Designing a nanobody against a Streptomyces STAS domain-containing protein

Target, the STAS domain-containing protein: MPSFDVRVSSRHDRIVITVAGELDFDTCPRITQVTDAVSVRDRTLCLDMAGVSFMDASGLALLHSLHRHSEAQGGALELSGLQAQPRRVLELAGPGARGQEAAGAP

Starting binder, a nanobody: EVQLVESGGGLVQPGGSLRLSCAASGFTISDGYTIGWVRRAPGKGEELVARIRPYSGYTSYADSVKGRFTISADISKNTAYLQMNSLRVEDTAVYYCARQPPSPFIIVDDFDYWGQGTLVTVSS

Predicted structure:
């Protein structure tokens, strides 16, 4: 079985999801299963990616989905520990806002 | 050229207040950036005190300052602020303003530009 691990912990007003392995089409649903099983209402969802060595377009789509879900519930998504490859994927996707506000838009 | 210039530090008695400013140039703070305040005190290393994403209004604070410090931004002045109330001796540190690279997401541990720091001293 490929090495992929998802661990959840809660402290204060936050949920920390620690991921190890690669984020792709086959693994992203395991994170969705975890986030569906917890309440993110009014909490910060913290995705610790220090163990994530690779991310593709499915991983990026997952991050956007978690972001929208958290904000719809009054919370936020935070990322930490980005390795070089996932960081490069985010850089190629762009900053998300170039002097424009996306108020109320997904 | 990206620059962050801190101001507003100084000497204050315990229980007092200070307001720090971080004037940004070379980029627009509402363009997907996160601005943070990091402090460094002797023997304690670095502590991320507060962060703000001016585009969305998102803020976050260290447990050590919650309820006492407030981070804010004035997009029209391209400036972030840290209002520090109920100051304690333990808050004595050099306070640095820092920026994260532009991203569609909040990335909490990746700062690419730093100011020179402003000293805050809290003592009787």
């Amino acid at each position: 079985m490929p090495s992929f691990d998802v661990r959840v912990s809660s402290r204060h007003d936050r949920i920390v999801i620690t991921v190890a392995g690669e984020l792709d089409f086959d693994t992203c649903p395991r994170i969705t299963q975890v986030t569906d099983a917890v309440s993110v209402r009014d909490r910060t969802l913290c995705l610790d990616m220090a163990g994530v060595s690779f991310m593709d377009a499915s991983g990026l789509a997952l991050l956007h989905s978690l972001h929208r879900h958290s904000e719809a519930q009054g919370g936020a998504l935070e990322l930490s520990g980005l390795q070089a490859q996932p960081r490069r994927v985010l850089e190629l996707a762009g900053p998300g806002a170039r002097g424009q506000e996306a108020a109320g838009a997904p | 050229e990206v620059q962050l210039v801190e101001s507003g530090g100084g000497l204050v008695q315990p229980g007092g207040s200070l307001r720090l400013s971080c004037a940004a140039s070379g980029f627009t703070i509402s363009d997907g950036y996160t601005i943070g305040w990091v402090r460094r005190a002797p023997g304690k290393g670095e502590e991320l005190v507060a962060r703000i994403r001016p585009y969305s209004g998102y803020t976050s604070y260290a447990d050590s300052v919650k309820g006492r410090f407030t981070i804010s931004a004035d997009i029209s002045k391209n400036t972030a602020y840290l209002q520090m109330n109920s100051l304690r001796v333990e808050d004595t540190a050099v306070y640095y303003c820092a920026r994260q690279p532009p991203s569609p997401f909040i990335i909490v541990d990746d700062f690419d530009y730093w100011g020179q720091g402003t000293l805050v001293t809290v003592s009787s």

The site combines a target strand, including Glu78, Leu79 and Ser80, with neighboring helices bearing Leu60, Leu63, His64, His67 and Leu90. The binder's CDR3 loop lies along the strand and reaches the helices, while CDR2 sits beside target Glu78. Numbering is sequential along each chain, not by an antibody scheme, and every mutation is in the binder. However believable, all structures and binding effects here are computed, not measured.

1. Problem: What does p.Pro104Ala/p.Phe105Tyr do in CDR3? Solution: Predicted affinity is lower. Originally, Pro104 rests against target His64, and Phe105 nestles among target leucines and histidines. The mutant cannot be placed reliably. A hydroxyl may be unwelcome in that largely nonpolar pocket, but the two mutations are not tested separately.

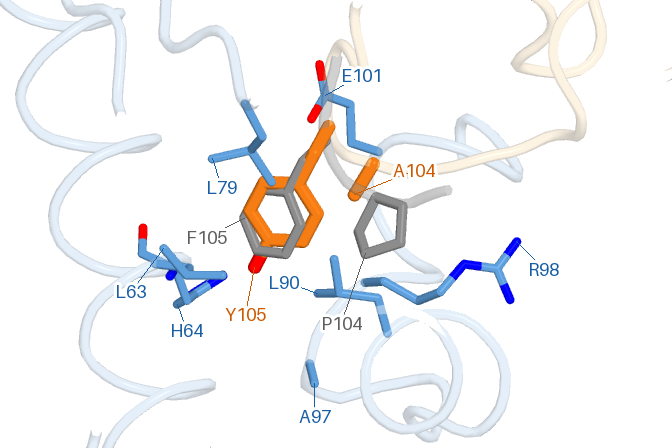
The p.Pro104Ala/p.Phe105Tyr sites, with old side chains gray, new ones orange, and target residues, including Leu63, His64 and Leu90, blue. In every panel, a dashed line is a polar contact in that particular model; some don't hold up in repeat predictions, and the text doesn't count them.

2. Problem: How does p.Pro104Glu fare? Solution: Predicted affinity is essentially unchanged. Glutamate keeps proline's contact with target His64 and adds a hydrogen bond to it, while binder Pro102 leaves target Pro95. Gain and loss may cancel, and the starting design remains the running best.

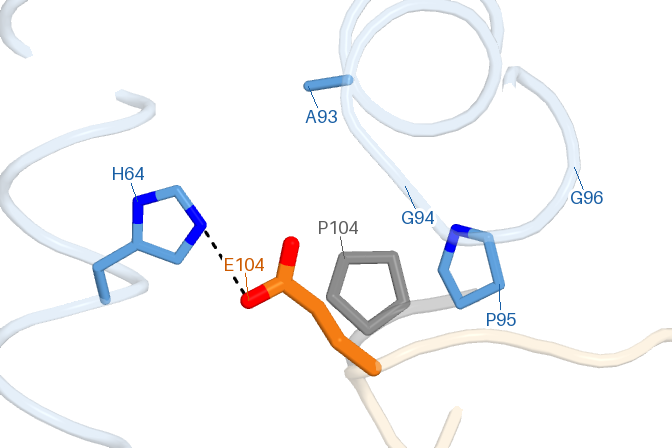
The p.Pro104Glu mutation beside target His64 and Pro95.

3. Problem: What follows from p.Tyr58Gln in CDR2? Solution: The calculation has no real preference, so tyrosine stays. Tyr58 lies against target Ala76 and Glu78 and hydrogen-bonds to the latter, whereas glutamine only grazes target His67 and Ala76. Binder Pro104 gains contact with target Gly94. The ring appears dispensable.

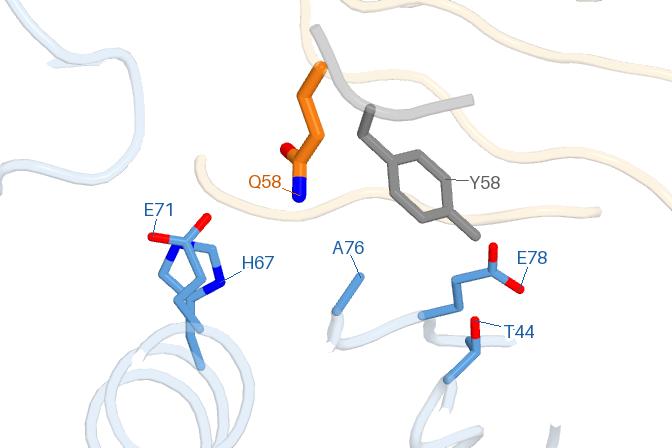
The p.Tyr58Gln mutation with target His67, Ala76 and Glu78.

4. Problem: And p.Tyr55Val, in the same loop? Solution: Predicted affinity holds about level, and the mutation is not kept. Tyrosine touches target Ala102, while valine finds no lasting partner, suggesting that this contact contributes little.

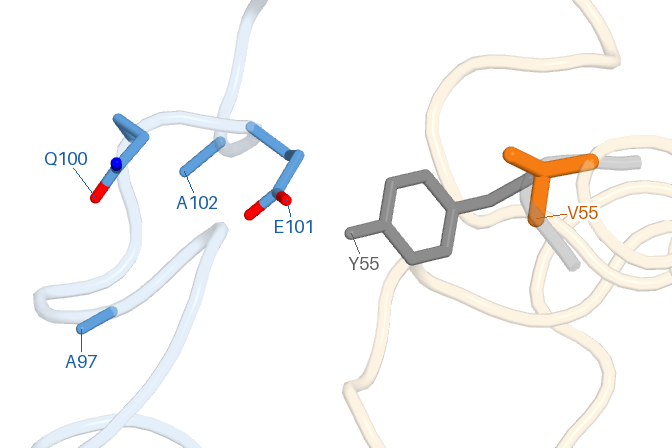
The p.Tyr55Val mutation near target Glu101 and Ala102.

5. Problem: What happens with p.Arg51Lys in CDR2? Solution: The calculation disfavors it. Arg51 forms a salt bridge with target Glu78, and with lysine the binder's placement becomes uncertain. Positive charge alone seems insufficient; arginine's reach and forked hydrogen-bonding group may matter.

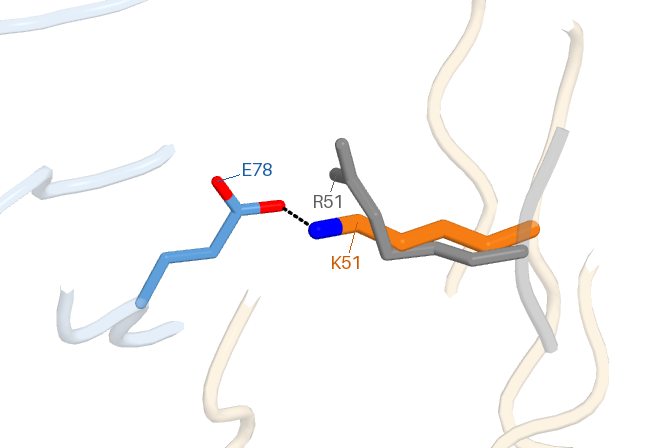
The p.Arg51Lys mutation with target Glu78.

6. Problem: How does CDR3 respond to p.Pro102Leu/p.Phe105Asn? Solution: Predicted affinity is far lower. Before, Pro102 touches target Pro95 and Phe105 fills the leucine-lined pocket; afterward, no dependable arrangement emerges. Trading a large nonpolar ring for a small amide is a likely cause, though Leu102 may share responsibility.

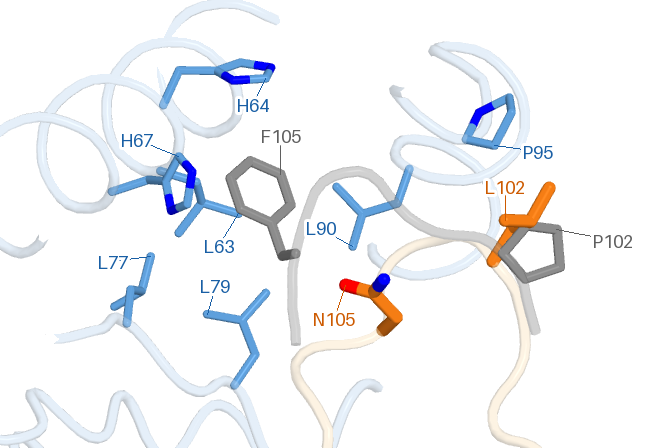
The p.Pro102Leu/p.Phe105Asn mutant overlaid on the earlier pose, with target Leu63, Leu79 and Pro95.

7. Problem: What about p.Pro102Lys/p.Pro104Glu? Solution: Predicted affinity is higher, making this the running best. Glu104 again adds a hydrogen bond to target His64, while Lys102 gives up proline's contact with target Pro95. The binder shifts, and its Ile107 leaves target Leu79. Since Glu104 alone is neutral, lysine appears to help, alone or in partnership, though its contacts do not show how.

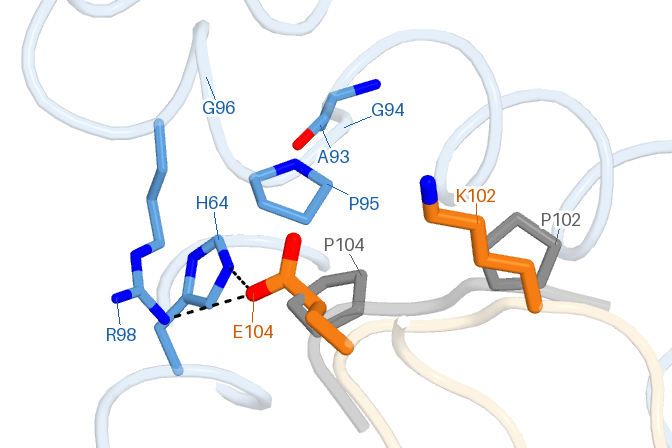
The p.Pro102Lys/p.Pro104Glu mutations near target His64, Pro95 and Arg98.

8. Problem: Where does p.Val108Tyr in CDR3 lead? Solution: It is strongly disfavored by the calculation. Val108 sits against target Glu78 and Ser80, its backbone hydrogen-bonded to that of target Leu79. The mutant has no convincing docked position, perhaps because the bulky ring disrupts this close strand pairing.

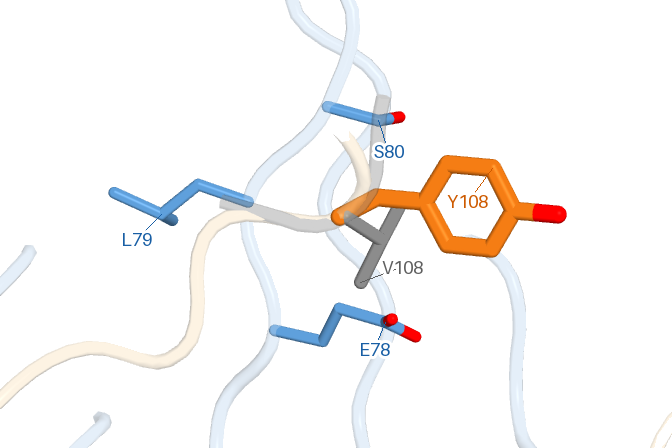
The p.Val108Tyr mutation beside target Glu78, Leu79 and Ser80.

9. Problem: What is the effect of p.Tyr58Asn? Solution: The calculation favors it, and Asn58 joins the running best. Tyrosine's packing and its hydrogen bond to target Glu78 give way to light contact with target Gly75 and Ala76, while binder Ile107 regains target Leu79. A shorter side chain may let the binder settle better; the neutral glutamine is longer and is tested in a different background.

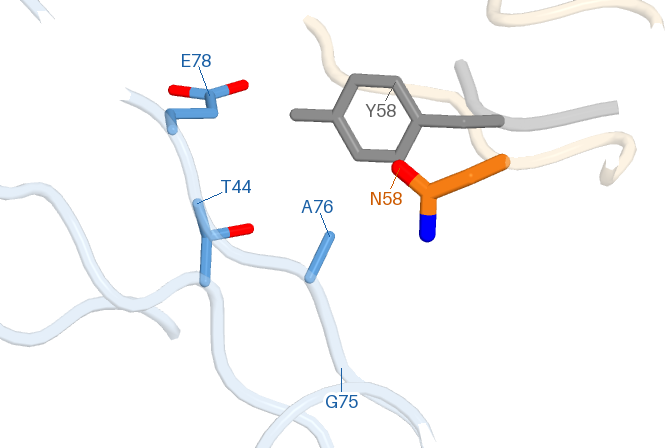
The p.Tyr58Asn mutation with target Gly75, Ala76 and Glu78.

10. Problem: How does p.Asp109Gly in CDR3 compare? Solution: The mutant has lower predicted affinity. Asp109 contacts target Ser80 and hydrogen-bonds to the backbone of target Gly81. Glycine does neither, and binder Ile107 loses target Leu79. Removing the side chain probably loosens this stretch.

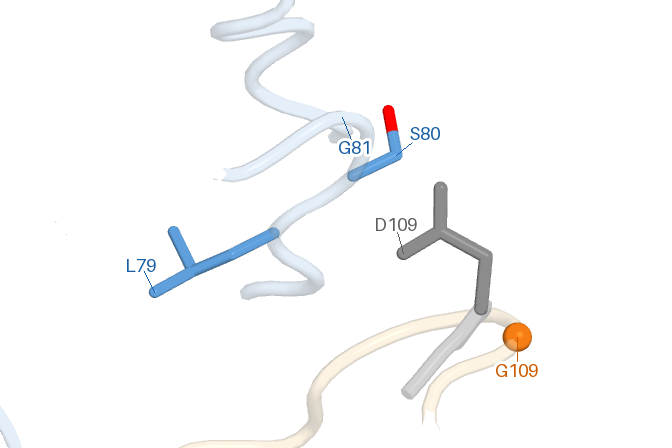
The p.Asp109Gly mutation near target Ser80 and Gly81.

11. Problem: What if p.Glu104Pro restores the original residue? Solution: The reversal is disfavored by the calculation. Glutamate's hydrogen bond to target His64 and packing there and on target Pro95 are replaced by contacts with target Leu90 and Ala93. The binder moves, its Lys66 losing a salt bridge to target Asp13 and its Ile107 losing target Leu79. Glu104 thus seems useful in this background.

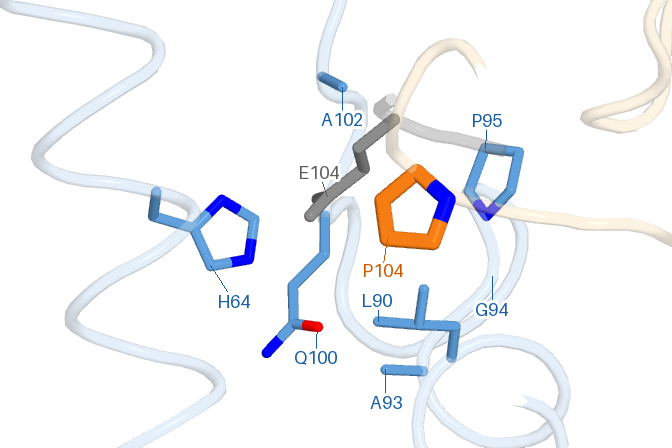
The p.Glu104Pro mutation with target His64, Leu90 and Ala93.

12. Problem: What comes of p.Gln100Ser in CDR3? Solution: Predicted affinity is higher, and Ser100 is carried forward. Neither residue touches the target consistently, so contacts do not explain the gain. An effect on loop shape is possible.

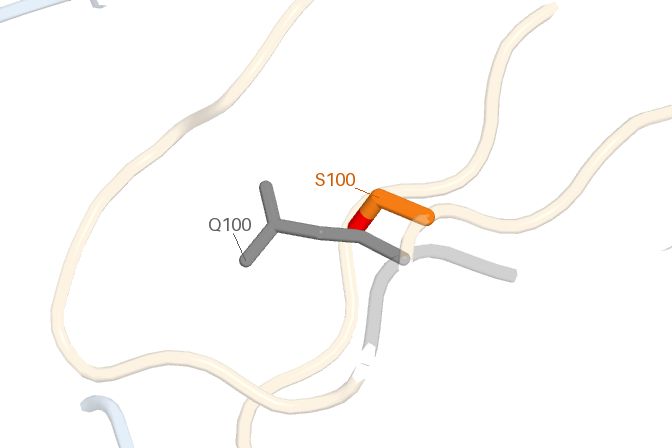
The p.Gln100Ser mutation, with no target residue near enough to draw.

13. Problem: How is p.Arg51Phe received? Solution: The calculation disfavors it. Phenylalanine still touches target Glu78 but cannot form a salt bridge, the likely cost. The binder shifts, its Ser60 losing a hydrogen bond to target Arg14 while its Val108 gains contact with target Ser80.

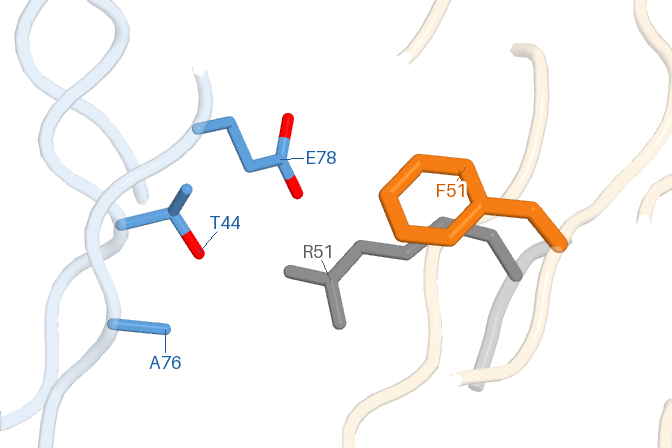
The p.Arg51Phe mutation beside target Thr44, Ala76 and Glu78.

14. Problem: What does p.Tyr55Lys do? Solution: Predicted affinity is much the same, so Tyr55 remains. Tyrosine now rests on target Gly104, whereas lysine makes no persistent contact. As with valine, little seems to depend on this ring.

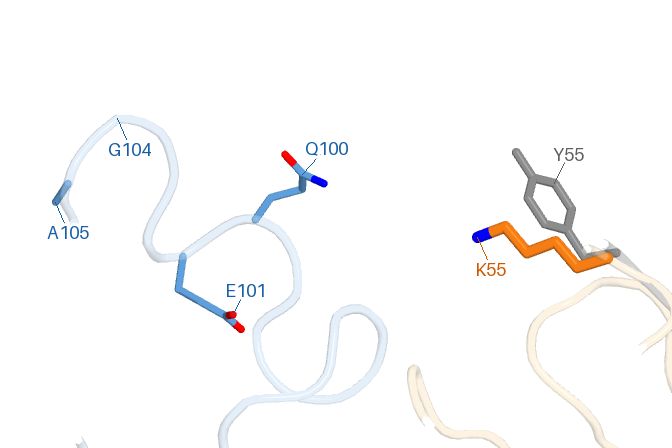
The p.Tyr55Lys mutation near target Glu101 and Gly104.

15. Problem: How does p.Arg53Lys/p.Ser103Gly, spanning CDR2 and CDR3, fare? Solution: Predicted affinity is lower. Neither position holds the target steadily before or after, and binder Glu104 even gains contact with target His67. Contacts leave the drop unexplained, and neither mutation can be singled out.

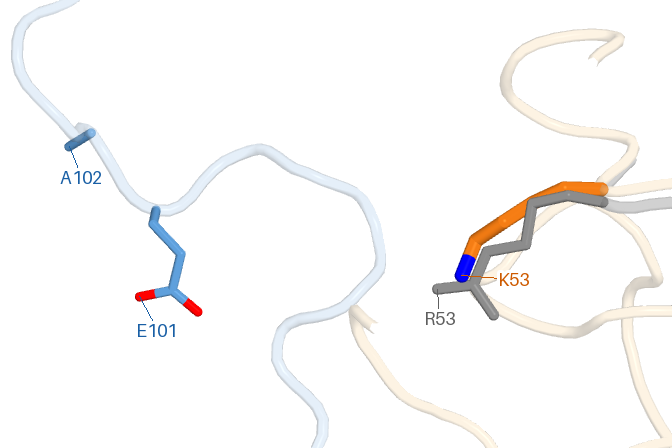
The p.Arg53Lys mutation with target Glu101 and Ala102.

16. Problem: What happens with p.Asp109Tyr? Solution: This mutant is disfavored by the calculation. Tyrosine merely brushes target Ser80 and lacks aspartate's hydrogen bond to target Gly81. Binder Ile107 and Val108 also lose their packing against target Leu79 and Glu78, respectively. Together with glycine, this suggests a place for a compact hydrogen-bond acceptor.

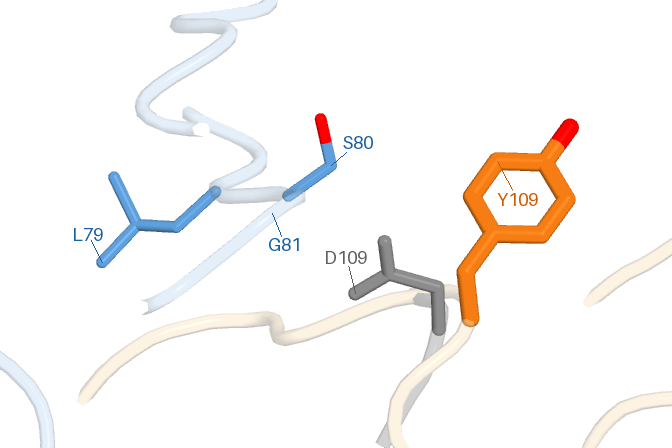
The p.Asp109Tyr mutation beside target Leu79, Ser80 and Gly81.

17. Problem: And p.Ile106Tyr in CDR3? Solution: Predicted affinity is much lower. Tyrosine preserves isoleucine's contact with target Glu78 and backbone hydrogen bond to target Leu79, but the binder repositions. Although its Val108 gains target Ser80, its Arg51 loses packing against target Glu78, and its Asp109 loses target Ser80 and Gly81. The ring apparently fits at other residues' expense.

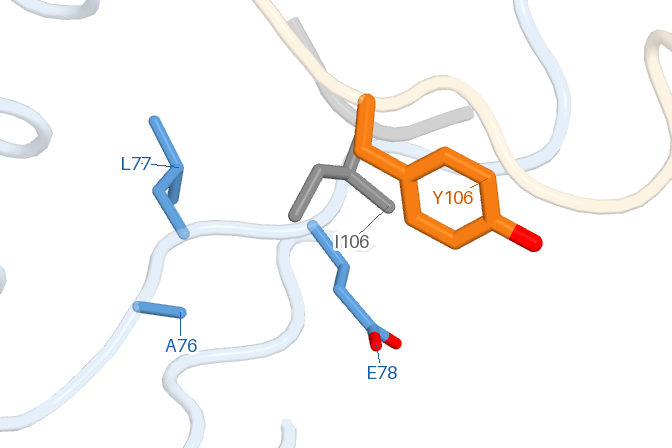
The p.Ile106Tyr mutation with target Ala76, Leu77 and Glu78.

18. Problem: What follows from p.Ser103Leu in CDR3? Solution: The calculation heavily disfavors it. Serine has no regular target partner, while leucine reaches target Glu91. That contact hardly explains so large a drop, though a bulky nonpolar group beside a carboxylate may be a poor match.

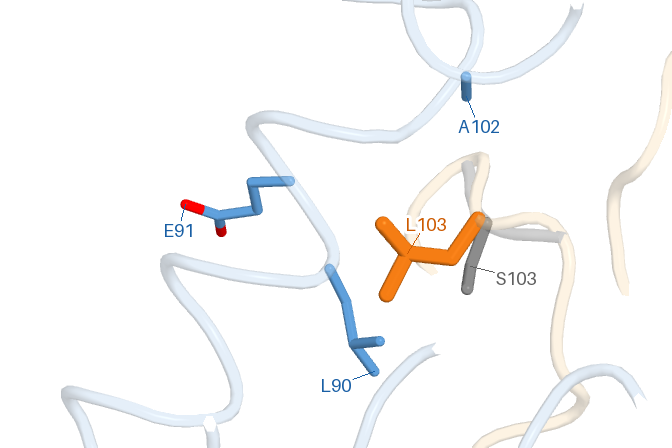
The p.Ser103Leu mutation near target Leu90, Glu91 and Ala102.

The best design overall is mutant 12, carrying p.Tyr58Asn/p.Gln100Ser/p.Pro102Lys/p.Pro104Glu. Its predicted affinity is far higher than the starting design's, and its interface is modelled with confidence.

Final binder: EVQLVESGGGLVQPGGSLRLSCAASGFTISDGYTIGWVRRAPGKGEELVARIRPYSGNTSYADSVKGRFTISADISKNTAYLQMNSLRVEDTAVYYCARSPKSEFIIVDDFDYWGQGTLVTVSS

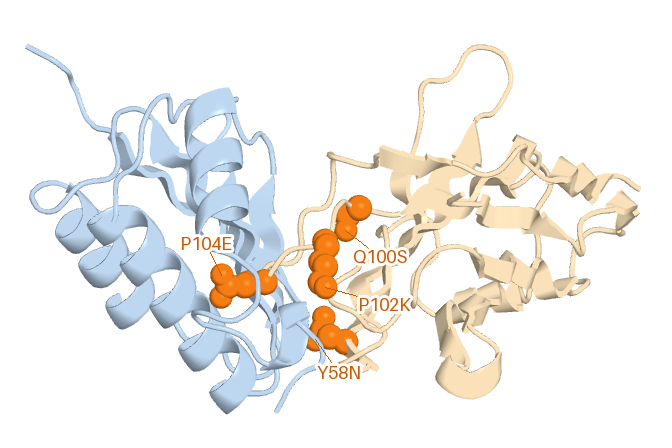
The whole final complex, with the target pale blue, the binder pale orange, and side chains that differ from the start as orange spheres.

The predictions favor a binder whose CDR3 pairs with the target strand. Binder Ile106 and Val108 hydrogen-bond to the backbone of target Leu79, and both branched side chains are much preferred to tyrosine. Binder Ile107 lies against target Leu79 and Leu82, while Phe105 supplies a nonpolar ring for the leucine-rich pocket, although it is never mutated alone.

Around this core, the favored polar pairings are binder Arg51 with target Glu78, binder Asp109 with the backbone of target Gly81, and binder Glu104, accompanied by Lys102, with target His64. Binder Lys66 and Asp110 add modelled, untested salt bridges to target Asp13 and Arg87. Small polar residues are favored at binder positions 58 and 100, while position 55 is tolerant. The predictions argue against tyrosine at 106, 108 or 109, glycine at 109, lysine or phenylalanine at 51, and leucine at 103, where serine is preferred despite having no steady hold on the target.